The surface this binder covers is mostly helical, a mix of charged and hydrophobic side chains with a loop alongside. It belongs to InsK, a bacterial insertion-sequence transposase, and the binder is a 124-residue nanobody. Every structure here is modelled, and every effect on binding is computed from those models rather than measured.

Target: MGRKPRTRLKRTPIEGGKRERRKTEIVQELMTEFSLDLLLKAIKLARWTYYYHLKQLDKTDKDQELKAEIQSIFIEHKGNYGYRRIYLELRNRGYLVNHKRVQGLMKVLNLQAKMRQKRK

Starting nanobody: EVQLVESGGGLVQPGGSLRLSCAASGRTFSIRPMGWYRQAPGKGRELVAGIYGSGRPIGYADSVKGRFTISRDNAKNTLYLQMNSLRPEDTAVYYCAFLRYSGYDDDYWEPAYWGQGTLVTVSS

Backbone model:
Amino acid sequence: MGRKPRTRLKRTPIEGGKRERRKTEIVQELMTEFSLDLLLKAIKLARWTYYYHLKQLDKTDKDQELKAEIQSIFIEHKGNYGYRRIYLELRNRGYLVNHKRVQGLMKVLNLQAKMRQKRK
Amino acid sequence: EVQLVESGGGLVQPGGSLRLSCAASGRTFSIRPMGWYRQAPGKGRELVAGIYGSGRPIGYADSVKGRFTISRDNAKNTLYLQMNSLRPEDTAVYYCAFLRYSGYDDDYWEPAYWGQGTLVTVSS
């Protein structure tokens, strides 16, 4: 991340634009037919920008698997589990996640544990 | 209970094409990653292709790149493998599987469930 501090000052080290993400998706889709170098030139996408967004797409897709598992656990326990209990259940199921990631994904999914007074 | 049922296998000549299907039933979740494995006679099972729940491919084995295409229809809970330009070395029992991310620092994918398999024979 900080390996190129001088580049960060004169270049955009992280592309947040939807355009560059979409270009990355198109390149990956067409790599079954064309070389990466040809595609990057044709679509005017820098190689480092391509790999940055590809890494972000992989993270997004892995988050979808975790979201599905979180929803499943939440439903199995009738909405009574908060993120800490869901985190522990994910660890029991063999997922390597931290509780902040679980908390963030539950917020994205709009999952909120019910207030169960006095029973637990 | 999760059940995976492969179909579409058969006998085909070299250079031919087949399309495999995998119907998922039971507790199938349309956003889970899936993959195709194959097992040739006398060999272990190898991952041939994988796909994220989004429909974006995870990857292909080097031996099938450019010839095989993995896809899915999440509305039908069905996984596909389009196999073109088939060769005798593609002869194997093909299995579909749900995949699970098994490592935080590594992109290990392991099968969570298996189908029964469908035989593909490529012979003249």

Numbering is sequential along each chain, not by an antibody scheme. Mutations are always in the nanobody, and each step is made on the reference, the best design so far. The starting design has no reliably modelled binding position.

## Step 1: R100S/Y101F

The sequence containing R100S/Y101F is predicted to bind more loosely than the start. CDR3 loses a positive charge and a hydroxyl, but neither design docks convincingly, so contacts cannot tell us why.

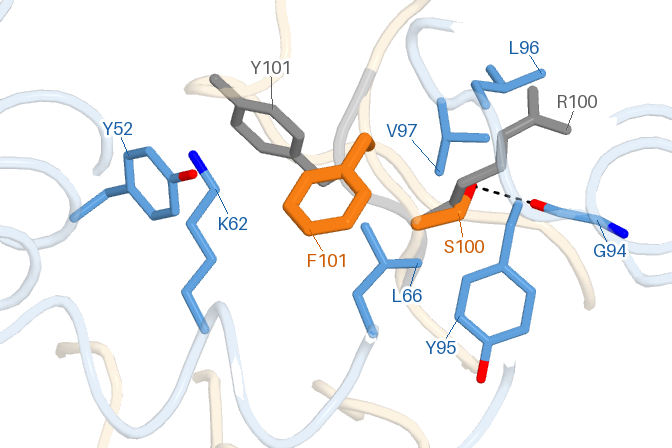
R100S/Y101F near target Lys62 and Gly94 to Val97, old binder overlaid on the new pose, with old side chains gray, new ones orange and target residues blue. Only one of the repeated predictions is pictured each time, with dashes for its possible hydrogen bonds; some don't hold up in repeat predictions, and the text doesn't count them.

## Step 2: R56Y

With R56Y, the modelled complex seems more loosely bound. An aromatic ring replaces a flexible cation in CDR2, and the placement stays uncertain.

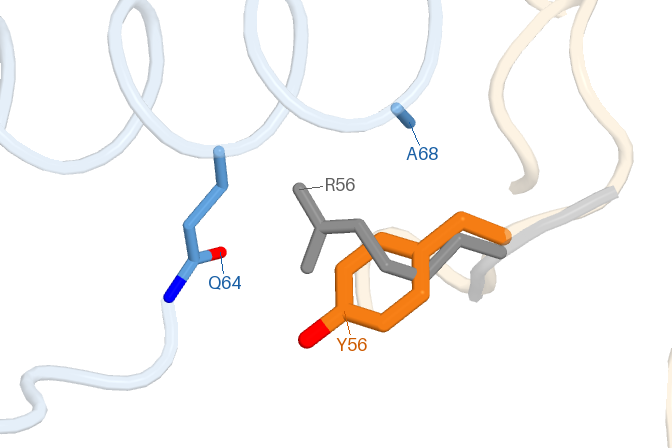
R56Y near target Gln64 and Ala68, old binder overlaid on the new pose.

## Step 3: R56D/R100K

Benchmarked against the reference, R56D/R100K ranks lower for predicted binding. It reverses a CDR2 charge and conserves one in CDR3, again without a trustworthy interface.

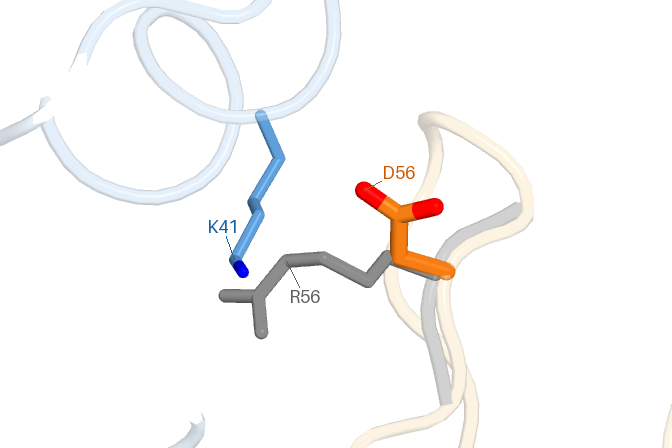
R56D near target Lys41, old binder overlaid on the new pose.

## Step 4: Y104T

The Y104T form is predicted to perform worse than the reference. Trading this CDR3 ring for a small, branched side chain leaves the docking unresolved.

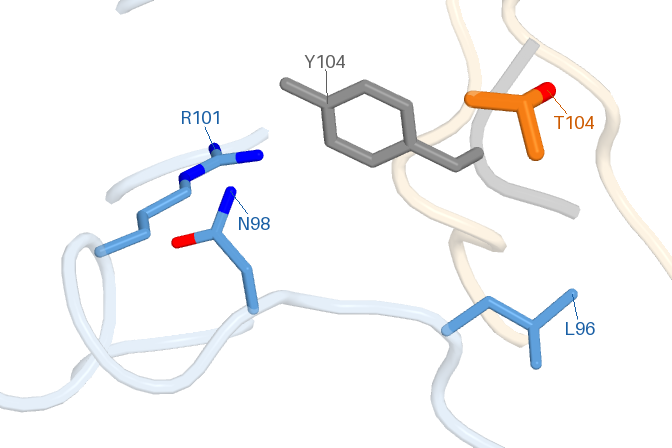
Y104T beside target Leu96, Asn98 and Arg101.

## Step 5: R32H/R100Y

The sequence containing R32H/R100Y is expected to bind more loosely. Arginines in CDR1 and CDR3 both become rings, with no dependable contacts to interpret.

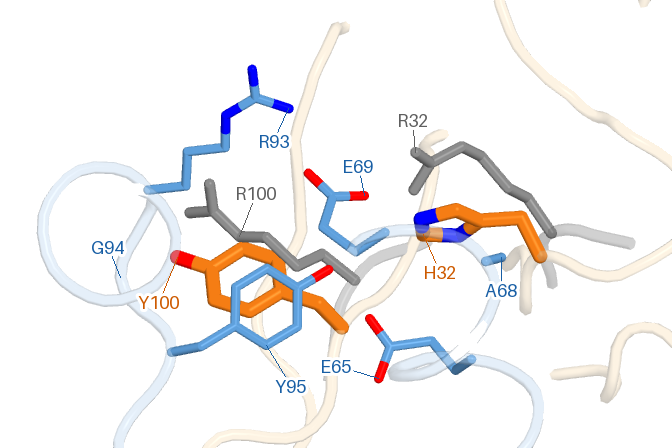
R32H/R100Y near target Glu65, Glu69 and Arg93 to Tyr95.

## Step 6: Y52I/Y101F

With Y52I/Y101F, the complex seems looser in the model. CDR2 and CDR3 each give up a hydroxyl, and the greasier loops find no clear site.

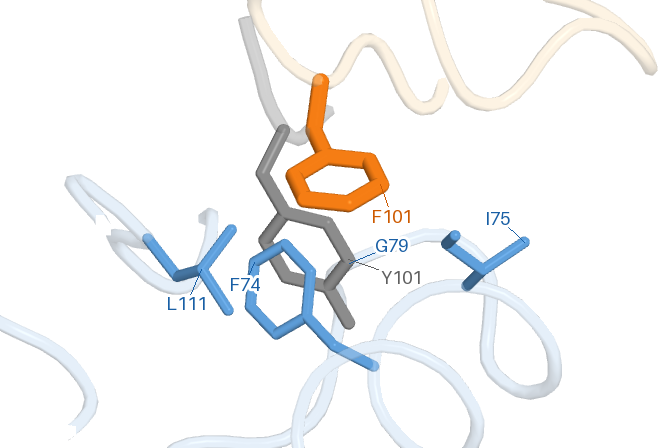
Y101F near target Phe74, Ile75 and Leu111, old binder overlaid on the new pose.

## Step 7: I31Y/S54K

Compared with the reference, I31Y/S54K ranks lower for computed binding. It adds bulk to CDR1 and positive charge to CDR2 without settling the pose.

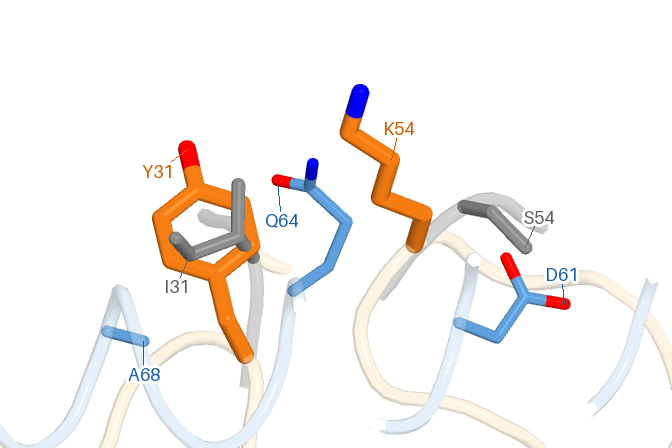
I31Y/S54K near target Asp61, Gln64 and Ala68.

## Step 8: R56G/G103A

The R56G/G103A form is predicted to do worse than the reference. Glycine should loosen CDR2 and alanine restrict CDR3, but the model is too uncertain to assign a cause.

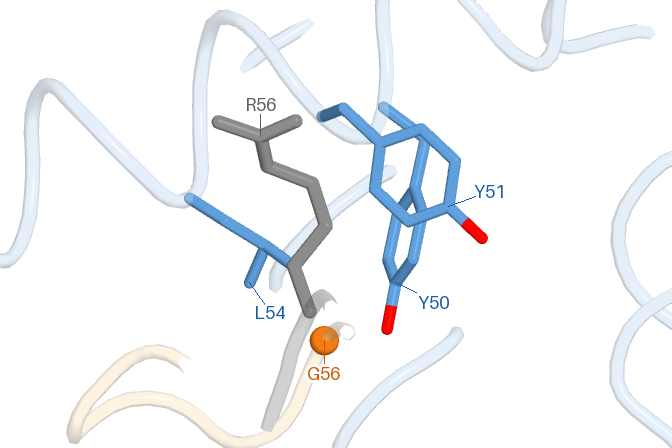
R56G near target Tyr50, Tyr51 and Leu54, old binder overlaid on the new pose.

## Step 9: S54E/L99M

The sequence containing S54E/L99M is predicted to bind less tightly. An acid in CDR2 and a more flexible hydrophobe in CDR3 yield no credible docking.

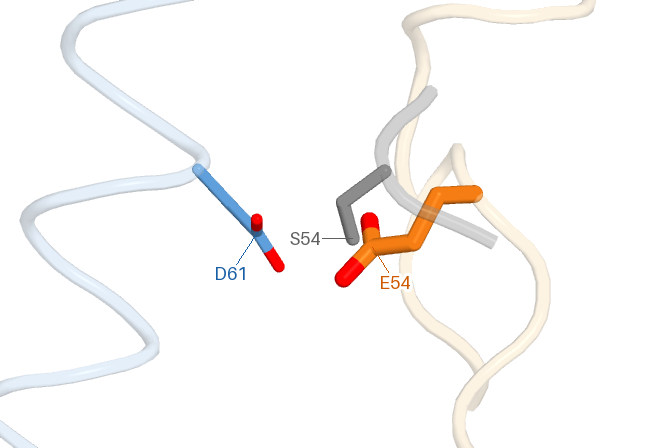
S54E beside target Asp61.

## Step 10: R56M

With R56M, the predicted complex seems more loosely bound. Methionine keeps much of arginine's reach without its charge. No contacts explain the loss, and the start remains the reference.

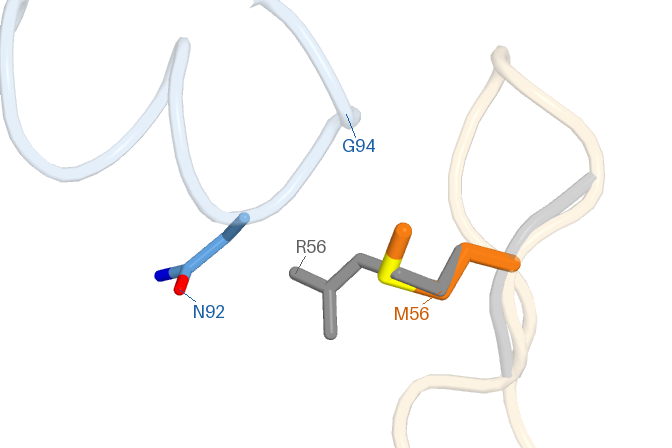
R56M near target Asn92 and Gly94, old binder overlaid on the new pose.

## Step 11: P33S/R100S

Benchmarked against the reference, P33S/R100S ranks far higher for predicted binding, and both mutations are carried forward. A well-defined interface now appears. In CDR1, Ser33 hydrogen-bonds to target Glu65 through both side chain and backbone; proline has neither a hydroxyl nor an amide hydrogen to offer. In CDR3, Ser100 rests against target Gly94, where an arginine might be crowded or repelled by target Arg93.

R100S did not suffice alongside Y101F in step 1, but neither serine is tested alone, so the credit belongs to the pair.

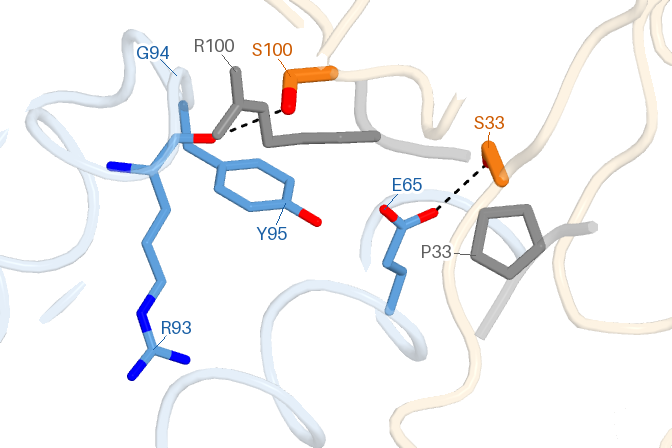
P33S/R100S with target Glu65, Arg93, Gly94 and Tyr95.

## Step 12: Y52R/S102W

The Y52R/S102W form is predicted to perform far worse than the reference, and the defined pose is lost. The binder's Tyr52 had hydrogen-bonded to target Asp58 and lain against Asp58 and Asp61, while its Ser102 touched target Leu96. Arginine looks a natural partner for aspartates, yet may not replace the ring's fit. Either mutation could be responsible.

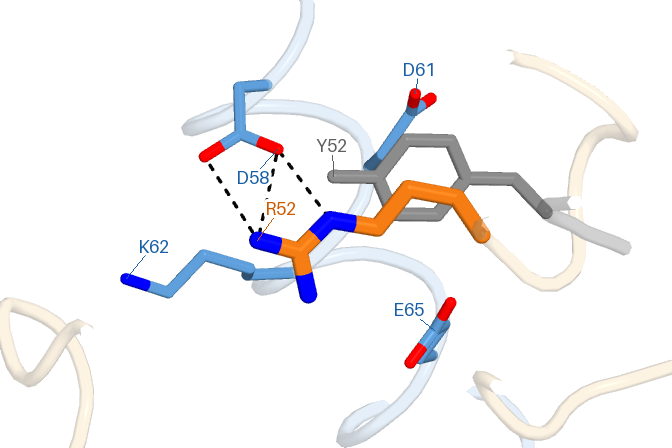
Y52R near target Asp58, Asp61, Lys62 and Glu65.

## Step 13: P57F

The sequence containing P57F is predicted to bind far more loosely, with no reliable placement left. In the reference, the backbone of Pro57 hydrogen-bonds to target Gln28. Phenylalanine has the same carbonyl, so I suspect that proline's rigidity shapes CDR2, or that the larger ring does not fit.

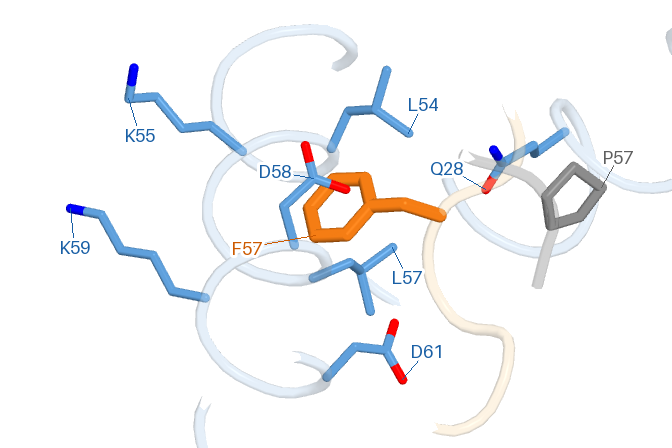
P57F overlaid on the earlier pose, near target Gln28, Leu54, Leu57 and Asp58.

## Step 14: S30N

With S30N, the modelled complex seems more tightly bound, and it becomes the reference. Ser30 in CDR1 had bonded only to target Glu69. Asn30 holds Glu69 through side chain and backbone, lies against Ala68, and hydrogen-bonds to Ser72 and the Ala68 backbone. The longer amide, both donor and acceptor, plausibly spans more of this helix.

The binder's Arg32 trades its bond to target Tyr95 for the Gly94 backbone, and its Tyr113 meets target Arg93. Binder Ser100 leaves target Gly94 and takes over from Tyr101 in bonding to the target's Leu96 backbone.

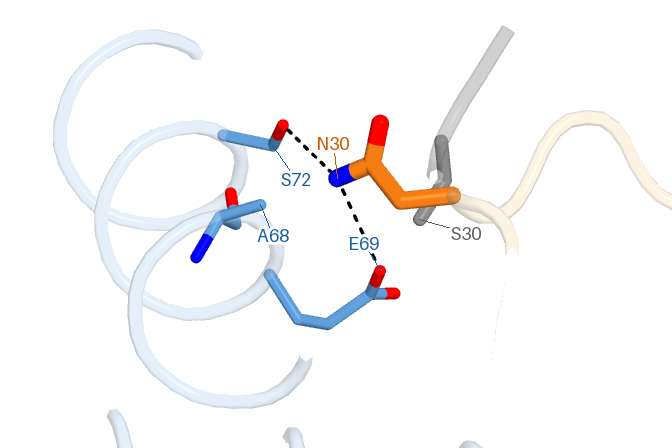
S30N with target Ala68, Glu69 and Ser72.

## Step 15: N30S/D106Y

Set against the reference, N30S/D106Y ranks lower for predicted binding. In CDR3, Tyr106 keeps the aspartate's backbone bond to target Lys62, adds packing against Lys62, Leu66, Val97 and Arg101, and hydrogen-bonds to Arg101. But the pose shifts, and Ser30 has no lasting contact. The binder's Arg32 and Ser100 lose bonds to the target's loop backbone, and its Trp109 leaves target Lys62. The new packing apparently does not repay these losses, so Asn30 and Asp106 stay.

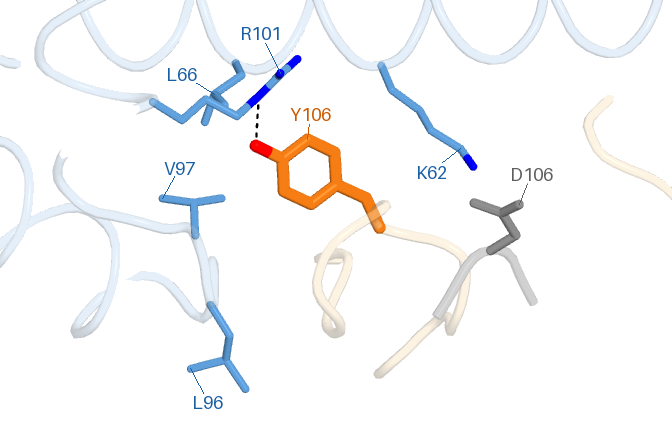
D106Y near target Lys62, Leu66, Val97 and Arg101, old binder overlaid on the new pose.

## Step 16: Y101F/S102W

The Y101F/S102W form is predicted to perform better than the reference, and replaces it. Tyr101 had leaned only on target Lys62. With a shift in pose, Phe101 nestles among Lys62, Leu66, Tyr95 and Val97 and pairs its backbone with that of Leu96. Losing the hydroxyl probably suits this largely nonpolar patch. Where Ser102 only grazed the target, Trp102 covers Leu96 and hydrogen-bonds to the Gly94 backbone.

The binder's Arg32 swaps bonds to the loop backbone for a salt bridge with target Glu69 and a hydrogen bond to Tyr95. Its Ser100 bonds to the target's Arg93 backbone, while Asn30 lets go of target Ser72.

Both mutations appeared in earlier losing pairs, so context matters. Trp102 being accommodated here points toward Y52R as the trouble in step 12, without proving it.

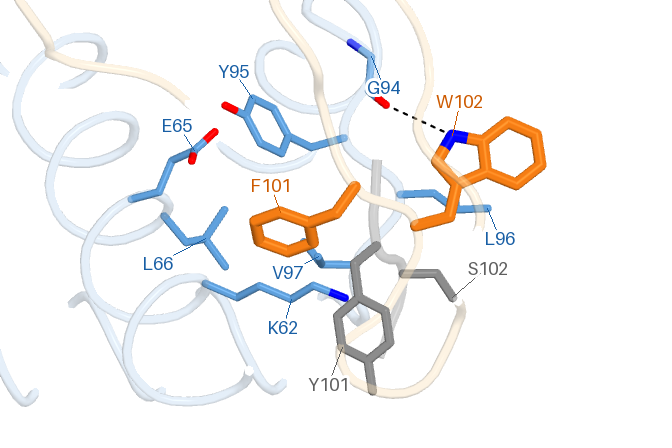
Y101F/S102W with target Lys62, Leu66 and Gly94 to Val97.

## Step 17: N30S/F101Y

The sequence containing N30S/F101Y is predicted to bind more loosely, and is dropped. Ser30 still engages target Ala68 and Glu69 well. Tyr101, however, hydrogen-bonds to the target's Lys62 backbone and packs only against that residue, giving up Leu66, Tyr95, Val97 and the Leu96 pairing. Binder Arg32 also loses target Glu69 and Tyr95, despite some new hydrogen bonds elsewhere. The hydroxyl may draw the ring off its hydrophobic seat, though the two reversions are not separated.

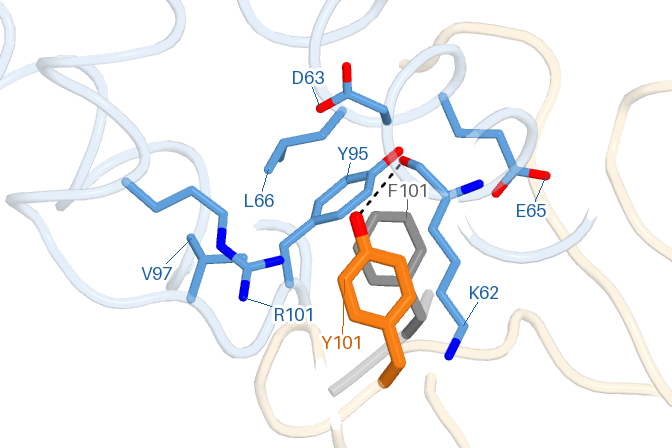
F101Y with target Lys62, Leu66, Tyr95 and Val97.

## The overall best

The step 16 design, S30N/P33S/R100S/Y101F/S102W, has a confidently modelled interface and far better predicted binding than the start.

Final nanobody: EVQLVESGGGLVQPGGSLRLSCAASGRTFNIRSMGWYRQAPGKGRELVAGIYGSGRPIGYADSVKGRFTISRDNAKNTLYLQMNSLRPEDTAVYYCAFLSFWGYDDDYWEPAYWGQGTLVTVSS

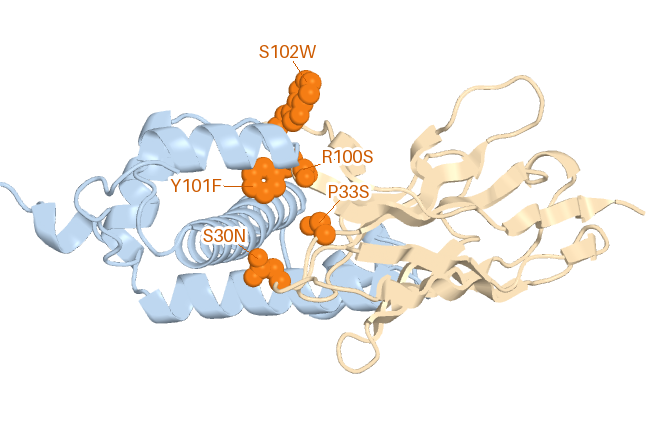
The final complex, target pale blue and binder pale orange, with side chains that differ from the start as orange spheres.

## What this target wants

The predictions favor hydrogen-bond donors along the target's acidic helical face. In CDR1, that means Asn30 and Arg32 at target Glu69, and Ser33 at Glu65. In CDR2, Tyr52, Ser54 and Arg56 share target Asp58 and Asp61, with the arginine making salt bridges and Pro57 bonding to target Gln28.

In CDR3, they favor a small serine at 100 beside target Gly94, a nonpolar ring at 101 against Leu66, Tyr95 and Val97, and tryptophan at 102 over Leu96. The binder's Gly103, Tyr104, Asp106 and Trp109 gather around target Lys62.

They disfavor phenylalanine in place of Pro57 and, on evidence from paired mutations only, arginine at 52, tyrosine at 101 or 106, and a return to Pro33 with Arg100. Extra contacts at one position appear to help only when the rest of the interface holds.